# Fitting a minibinder to a helical face of a group II intron maturase domain

A protein surface that mixes hydrocarbon with charge asks two things of a binder: to cover the nonpolar side chains, and to accommodate the charged ones beside them. The target here, a group II intron maturase-specific domain-containing protein from Bacilli, presents such a surface, a largely helical site of aliphatic and aromatic residues interspersed with arginines.

Target sequence: MYYRWIQYFGTGFIKRYIQNIESCLHRRMRQQILKRWKKCRTKIERLIALGLDLDSAKRIGFSRKKYWCLARTPELHRAITKEKLYQWGLVNLVALAERVYLTY

Starting sequence of the 82-residue minibinder: PHYFFMAKDEIDVLYDDAKSKRSKHLARFTINFTRVLIEQAESALRKTKYDDDYADYRRSARSALRHAKRINRKAIRLFNSL

Computed backbone of the complex, before any changes:
């Protein structure tokens, strides 16, 4: 038997609710990945290997902004896509939420 | 690099939202969501058991597993109290 709120809100509402939470998770993961690259040179090399142009990689690597701020930049989204995060083992919260509903 | 990123803060958000809103539905969702996460973490530990390259991954997964079990228990108590 479905929960009543599934009937009122549908899977689309829950998907969007979980997507908002997941967005914060992905930003934190990008922050942590940047933090693991200790040196500016390492950051630049890794970002280029992930597909950034040299100028974008330098802007991130030499930036004095905090990693939480850098983690939301378009450059970091292009370099560290959510698909790469899942590939690297990050849990997919939306897929798990969908699985929860399919087991009813 | 191999990462197991369990959403410790994110399952806290689910539980805290259920508690603050006194929502039986969000409490039940949190119970079921953490149960699936527990299964995923246990599966990840089994699949990587003999791979030395995954040592940090397993350490992260064990930490995440403990936290998910704790939130699961809290969500069950919350659900029963509502």
């Amino acid at each position: 038997m479905y929960y009543r709120w599934i009937q009122y809100f549908g899977t689309g509402f829950i998907k969007r609710y979980i997507q908002n939470i997941e967005s914060c998770l992905h930003r934190r993961m990008r922050q942590q990945i940047l933090k693991r690259w200790k040196k500016c040179r390492t950051k630049i090399e890794r970002l280029i290997a992930l597909g950034l142009d040299l100028d974008s990689a330098k802007r991130i690597g030499f930036s004095r902004k905090k990693y939480w701020c850098l983690a939301r930049t378009p450059e970091l989204h292009r370099a560290i896509t959510k698909e790469k995060l899942y590939q690297w083992g990050l849990v997919n919260l939306v897929a798990l939420a969908e699985r929860v509903y399919l087991t009813y | 690099p191999h990462y197991f990123f369990m959403a410790k803060d994110e399952i806290d958000v689910l539980y805290d939202d259920a508690k603050s809103k006194r929502s039986k539905h969000l409490a039940r969702f949190t119970i079921n969501f953490t149960r699936v996460l527990i299964e995923q973490a246990e599966s990840a530990l089994r699949k990587t058991k003999y791979d030395d390259d995954y040592a940090d991954y397993r350490r992260s997964a064990r930490s995440a597993l403990r936290h998910a079990k704790r939130i699961n228990r809290k969500a069950i108590r919350l659900f029963n109290s509502l």

The binder initially lays helix 1 along target Y17, I21, L25, R28 and M29, and helix 2 chiefly against target L93, L96, A97, R99 and V100. Each mutant is built from, and compared with, the best design so far, called the working design; substitutions always refer to the binder. Every structure, and every gain, loss or tie, is a computational estimate rather than a measurement.

## 1. H2D

Binder H2, in the N-terminal loop, only grazes target W88. I would call H2D a heavy loser in predicted binding. The mutant cannot be placed reliably on the target, and so slight an original contact does not explain why.

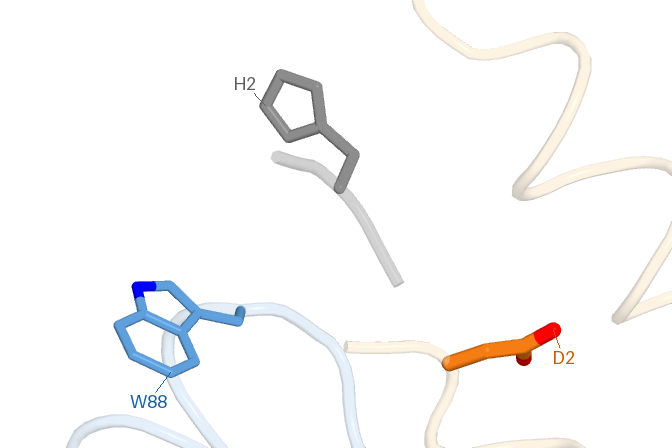
H2D, overlaid on the earlier pose, near target W88, with the old side chain gray, the new one orange and target residues blue. These views use one predicted model apiece and draw its polar contacts as dashes; some don't hold up in repeat predictions, and the text doesn't count them.

## 2. F4Y/D9I/L14F/N80K

In binder helix 1, F4 brushes target G89, D9 forms a salt bridge with target R28, and L14 rests against target Y17 and I21; N80, in helix 3, has no stable contact. Predicted binding strength seems far lower than for the working design. No dependable pose emerges, and the four substitutions cannot be judged separately.

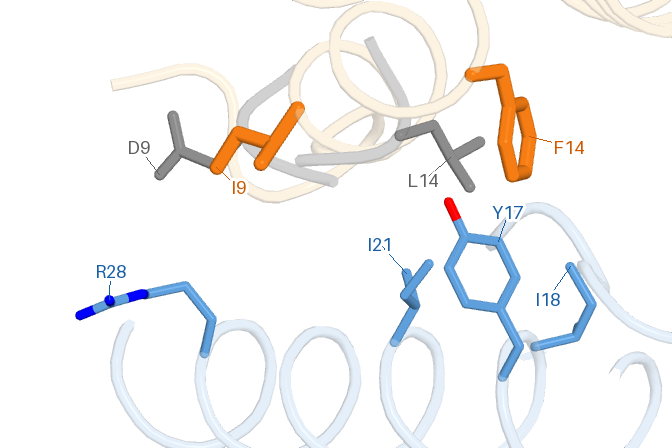
L14F and D9I with target Y17, I18, I21 and R28.

## 3. F5N/E10Y/H25V/V36F

Binder F5 lies against target M29 and L90, while E10 meets target I21 and L25 and pairs with R28. In helix 2, binder H25 skims target W5, and V36 touches target L96, R99 and V100. Against the working design, this mutant is predicted to lose badly. Its placement is uncertain; lost nonpolar contact, a lost ion pair and added bulk could all contribute.

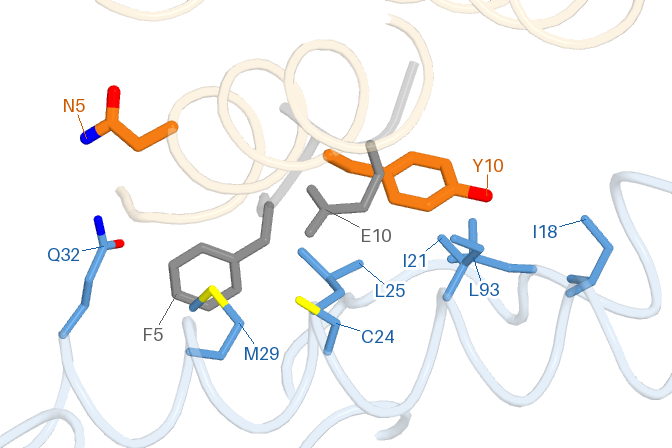
E10Y and F5N with target I18, I21, C24, L25, M29, Q32 and L93.

## 4. E39L

Binder E39, in helix 2, forms a salt bridge with target R99. I would call E39L a large loss for computed binding. No convincing complex forms. Leucine cannot pair with arginine, so the bridge may help to hold the starting pose.

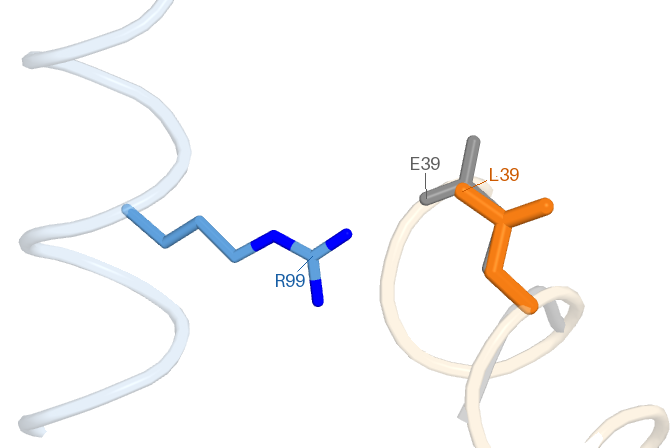
E39L, overlaid on the earlier pose, beside target R99.

## 5. K8F/L26V/L37V/E39Q

Binder K8 and L26 have no lasting target contacts, L37 touches target L96, and E39 pairs with target R99. Modelled binding seems much weaker than for the working design. The pose is again unresolved. Removing the charge at binder position 39 is a plausible cause shared with E39L, but it is not isolated here.

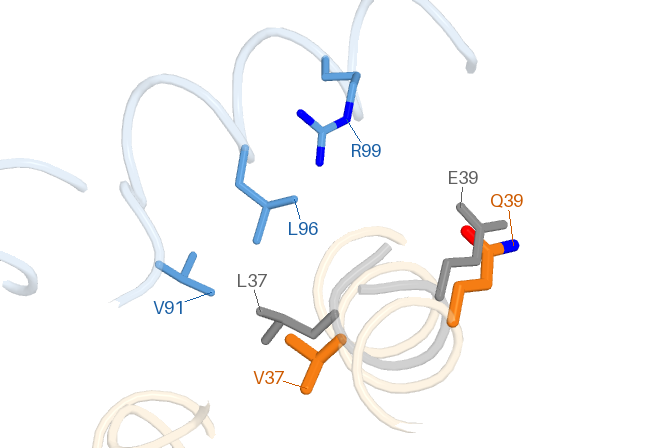
L37V and E39Q with target V91, L96 and R99.

## 6. F5L

Binder F5 covers target M29 and L90 from the start of helix 1. Against the working design, F5L likely loses on predicted binding. No reliable pose is found. Leucine remains nonpolar but is smaller, suggesting that the ring's breadth matters here.

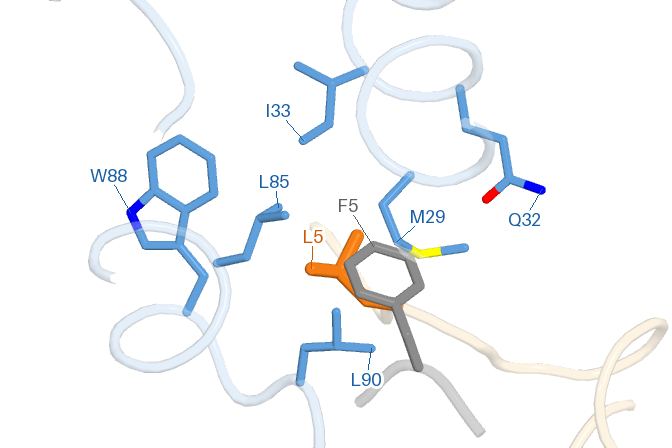
F5L with target M29, Q32, I33, L85, W88 and L90.

## 7. L14F

Binder L14 sits against target Y17 and I21. I would call L14F a winner by a wide predicted margin, and it becomes the working design.

The phenylalanine keeps both contacts and adds target I18, probably because a broad ring covers this aromatic and aliphatic patch more fully. Elsewhere, binder F4 gains target M29, Q32 and I33, F5 leaves target M29 and L90, and D9 loses its bridge to target R28. The loss in mutant 2, which also contained L14F, therefore appears to depend on the accompanying substitutions.

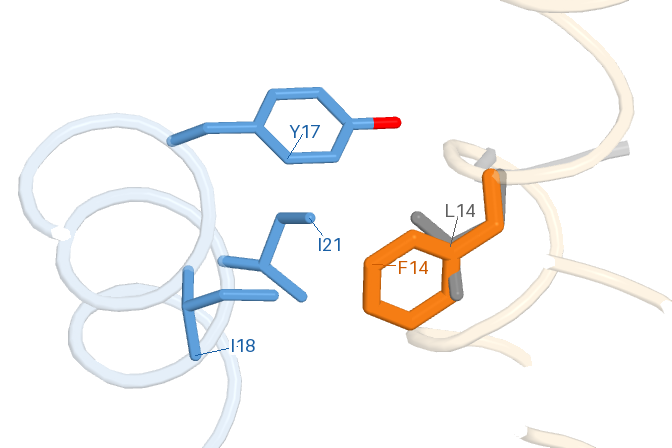
L14F with target Y17, I18 and I21.

## 8. F4Y/E10V/F29M/Y57E

Binder F4 now touches target M29, Q32, I33 and R36, and E10 meets target C24 and L25 while pairing with R28. Binder F29 covers target I18, V100 and Y101, and Y57, in helix 3, lies against target G89 and hydrogen-bonds to its backbone. Computed binding strength seems far below the working design's. The mutant has no well-defined pose, and with four contacting residues altered, no single cause can be assigned.

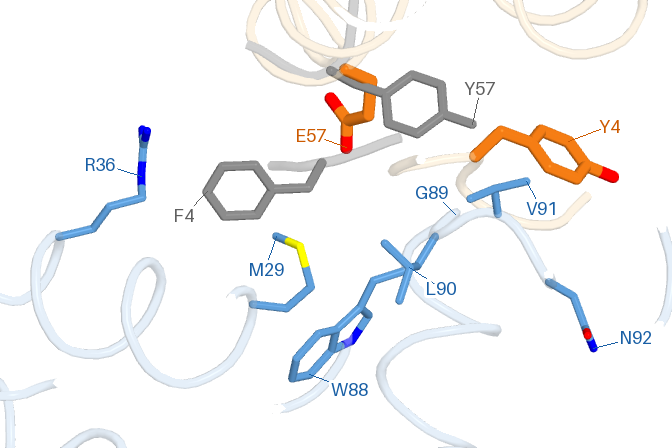
F4Y and Y57E, overlaid on the earlier pose, with target M29, R36 and W88 through N92.

## 9. E10L

Binder E10 bridges to target R28 but also lies against target C24 and L25. Against the working design, E10L is predicted to win on binding, and it is carried forward.

The leucine touches target L25, and the pose shifts. Binder H2 gains a hydrogen bond to target R36 and contact with W88, and binder Y3 trades target R36 for G89; binder P1 leaves target W88, and F4 leaves target M29. Hydrocarbon probably suits the surroundings of target L25 well enough to outweigh the lost salt bridge, although the shift may also contribute.

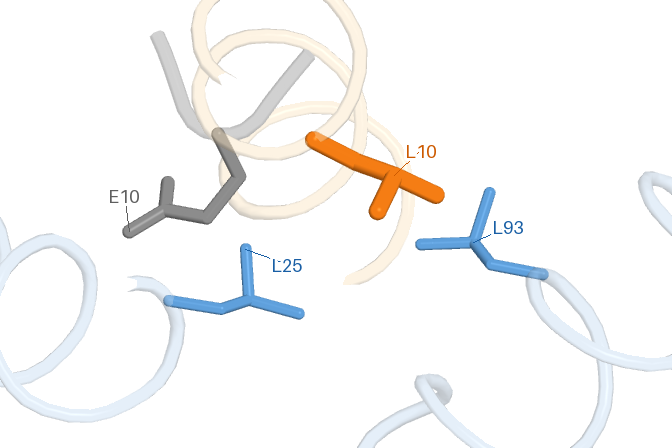
E10L with target L25 and L93, the old binder overlaid on the new pose.

## 10. V36P

Binder V36 rests on target L96 and V100. I would call V36P a major loser in predicted binding. No trustworthy pose remains. Proline lacks the amide hydrogen needed for helical hydrogen bonding, and probably distorts helix 2 where it meets the target.

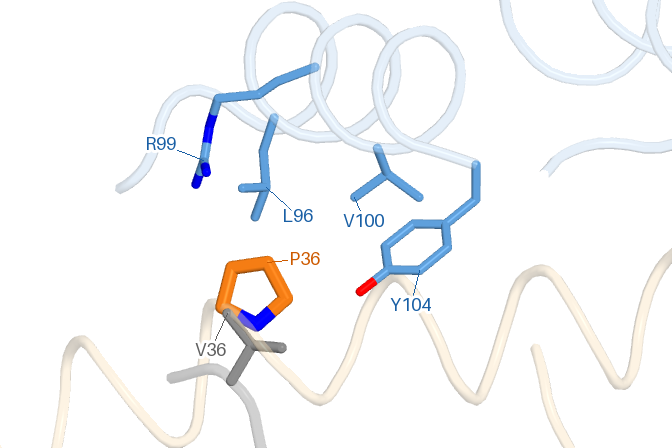
V36P with target L96, R99, V100 and Y104.

## 11. D9E

Binder D9 now lies against target M29 and Q32. Predicted binding strength for D9E seems lower than for the working design. The longer glutamate keeps those contacts and forms a salt bridge with target R28, but binder V13 loses target L25 and binder L26 loses target Y17. An exposed ion pair may be poor compensation for that lost packing.

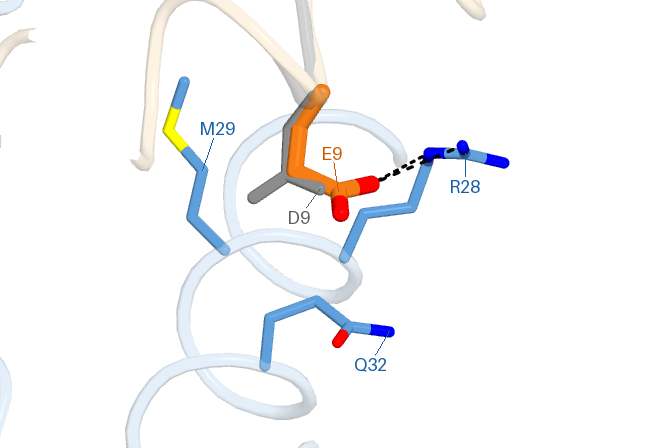
D9E with target R28, M29 and Q32.

## 12. H2D/D9T/A64L/N72H

Binder H2 hydrogen-bonds to target R36 and touches W88, and D9 meets target M29 and Q32; A64 and N72, in helix 3, make no persistent contact. Against the working design, this mutant likely wins on computed binding, and all four substitutions are retained.

Binder T9 lies against target R28 and M29, whereas D2 only brushes target R36 and W88; L64 and H72 still have no stable target contact. Binder P1 gains target I33 and W88, while Y3 and M6 leave target G89, and M6 also leaves W88. Uncharged threonine may suit the neighbouring methionine, but no substitution can take the credit alone. H2D, costly in the starting design, is tolerated in this setting.

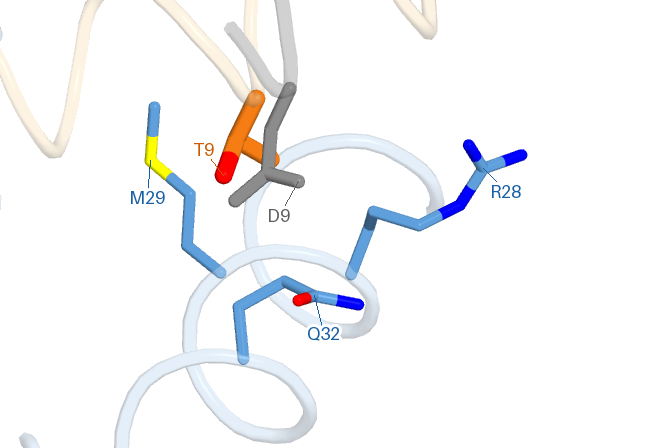
D9T with target R28, M29 and Q32.

## 13. D2H/L10R/F14L/T30V

Binder D2 skims target R36 and W88, L10 touches target L25 and L93, F14 covers target Y17, I21 and A97, and T30 has no regular contact. I would call this combination a severe loser for modelled binding. It cannot be positioned with any certainty. Removing the beneficial ring at position 14 and putting charge at position 10 are likely, though unseparated, causes.

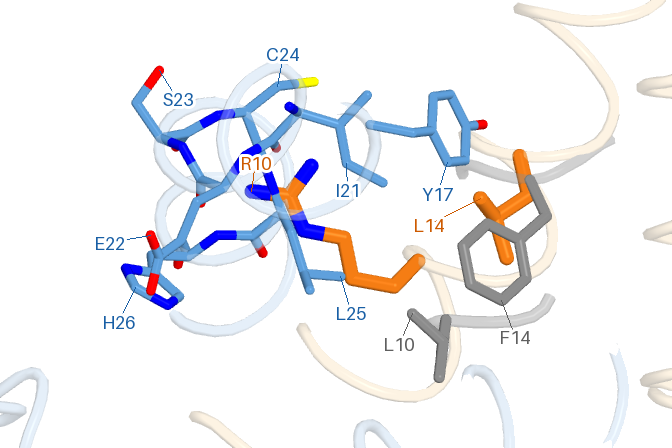
F14L and L10R, overlaid on the earlier pose, with target Y17 and I21 through H26.

## 14. L26K

Binder L26, in helix 2, lies against target F13 and Y17. Predicted binding for L26K seems weaker than for the working design.

The lysine still touches target Y17 and hydrogen-bonds to its backbone, but gives up F13. Among more distant changes, binder P1, Y3 and F5 each lose a contact, and binder K8 gains a backbone hydrogen bond to target R36 that brings like charges close. Leucine probably suits the two aromatic rings better than a charged side chain does.

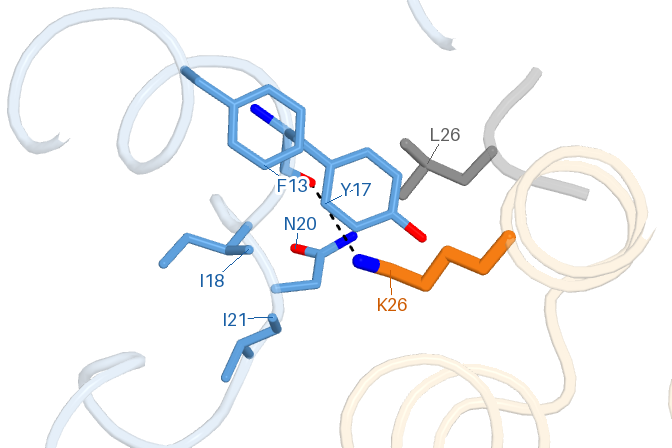
L26K with target F13, Y17, I18, N20 and I21.

## 15. Y3F

Binder Y3 rests against target N92 and L93. Against the working design, Y3F likely ties on predicted binding and is not adopted. Phenylalanine keeps both contacts, suggesting that the hydroxyl adds little. Binder F14 meanwhile trades target A97 for I18.

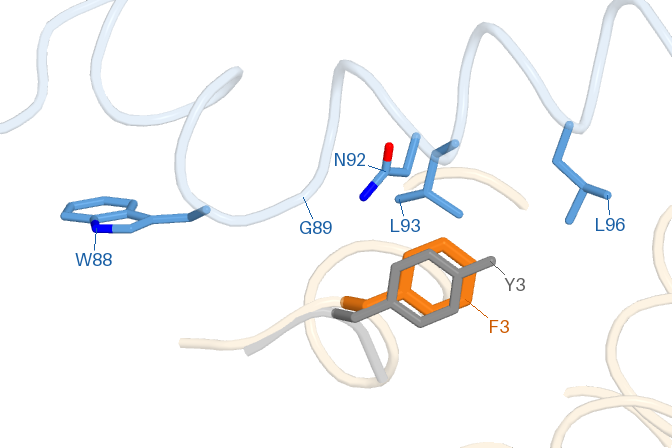
Y3F with target W88, G89, N92, L93 and L96.

## 16. N32W

Binder N32, in helix 2, touches target Y104. I would call N32W neutral for computed binding, so the working design stands. Tryptophan meets the same tyrosine and no new partner, while binder F14 gains target I18 but loses I21 and A97. Extra bulk at this edge seems to bring no net benefit.

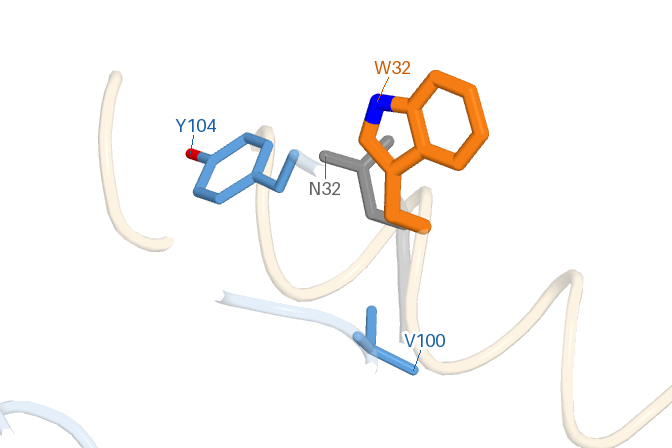
N32W with target V100 and Y104.

## 17. D2W

Binder D2 has only glancing contact with target R36 and W88. Modelled binding strength for D2W seems level with the working design, which is kept. Tryptophan settles against target I33, R36 and W88, but binder P1 loses target I33 and W88, and binder M6 changes partners. The ring may largely replace contacts that its neighbour already supplied.

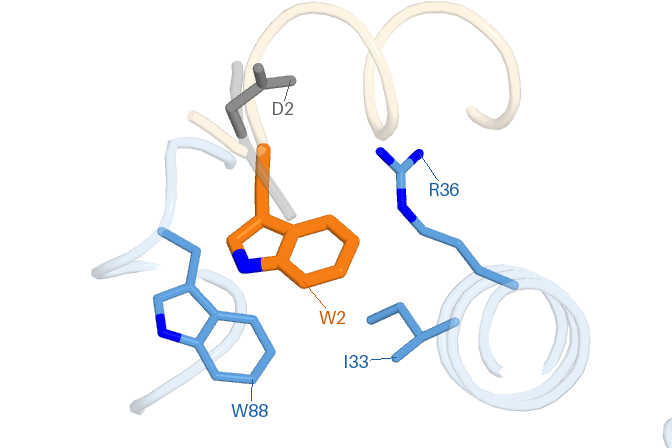
D2W with target I33, R36 and W88.

## 18. L37I

Binder L37 now just reaches target L93 and L96. Against the working design, L37I is expected to tie on binding and is not carried forward. Isoleucine makes the same marginal contacts, so the change in branching probably matters little.

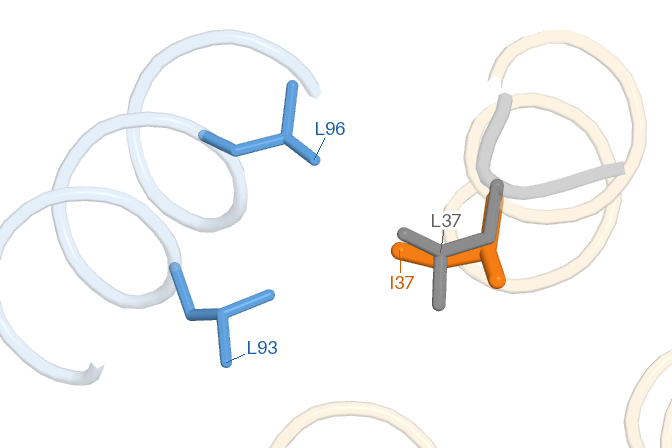
L37I with target L93 and L96.

## 19. L10K

Binder L10 lies against target L25 and L93. I would call L10K a loser by a large predicted margin. The mutant finds no credible pose. Lysine would bring positive charge to two leucines, near target R28, which probably suits the site less than either leucine or the original glutamate. The result also supports the suspicion of L10R in mutant 13.

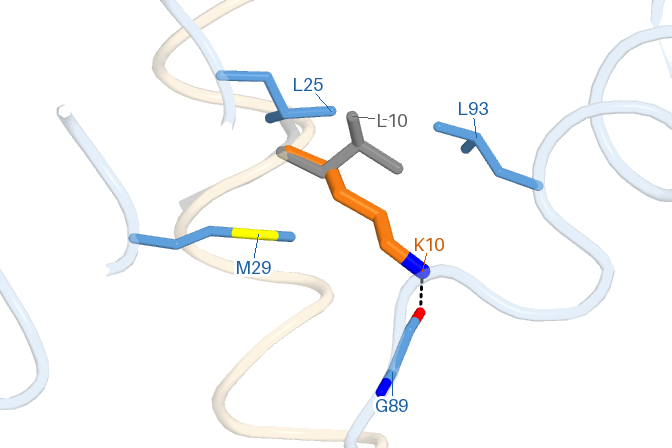
L10K with target L25, M29, G89 and L93.

## What the target asks of a binder

The best design overall is mutant 12, which carries H2D/D9T/E10L/L14F/A64L/N72H and is predicted to bind far better than the start, with a confidently modelled interface.

Final sequence: PDYFFMAKTLIDVFYDDAKSKRSKHLARFTINFTRVLIEQAESALRKTKYDDDYADYRRSARSLLRHAKRIHRKAIRLFNSL

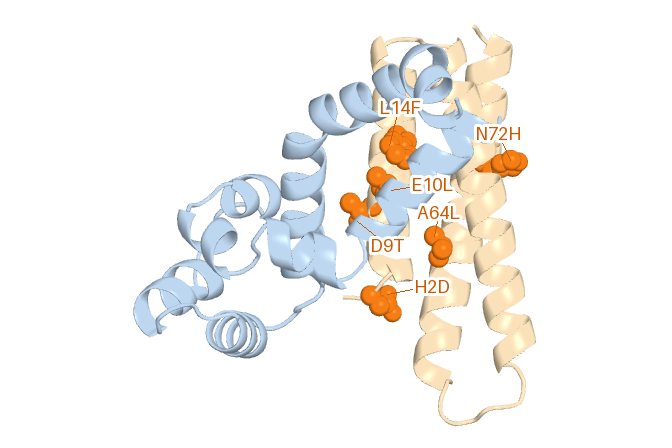
The final complex, with the target pale blue, the binder pale orange and side chains that differ from the start as orange spheres.

The predictions favor broad nonpolar coverage from two helices. The best-supported choices are phenylalanine at binder position 14, against target Y17, I21 and A97, and leucine at position 10, against target L25 and L93. Leucine is also preferred to lysine at position 26, beside target F13 and Y17, and phenylalanine to leucine at position 5, at least in the starting design. Binder F29, F33 and V36 together cover target L96, A97, V100 and Y101, although their side-chain requirements remain largely untested. Positions 3, 32 and 37 accept the alternatives tried without gain, and the preference at position 2 seems to depend on context.

Polar contacts border this core: binder D16 pairs with target R28, while binder D17 and H25 hydrogen-bond to target Y17 and Y101, respectively. The value of a salt bridge appears to vary with the pose, since the one between binder E39 and target R99 seems important at the start yet is absent from the final interface. The predictions disfavor positive charge at binder positions 10 and 26, proline within helix 2 at position 36, and new polar contacts bought at the expense of nonpolar packing.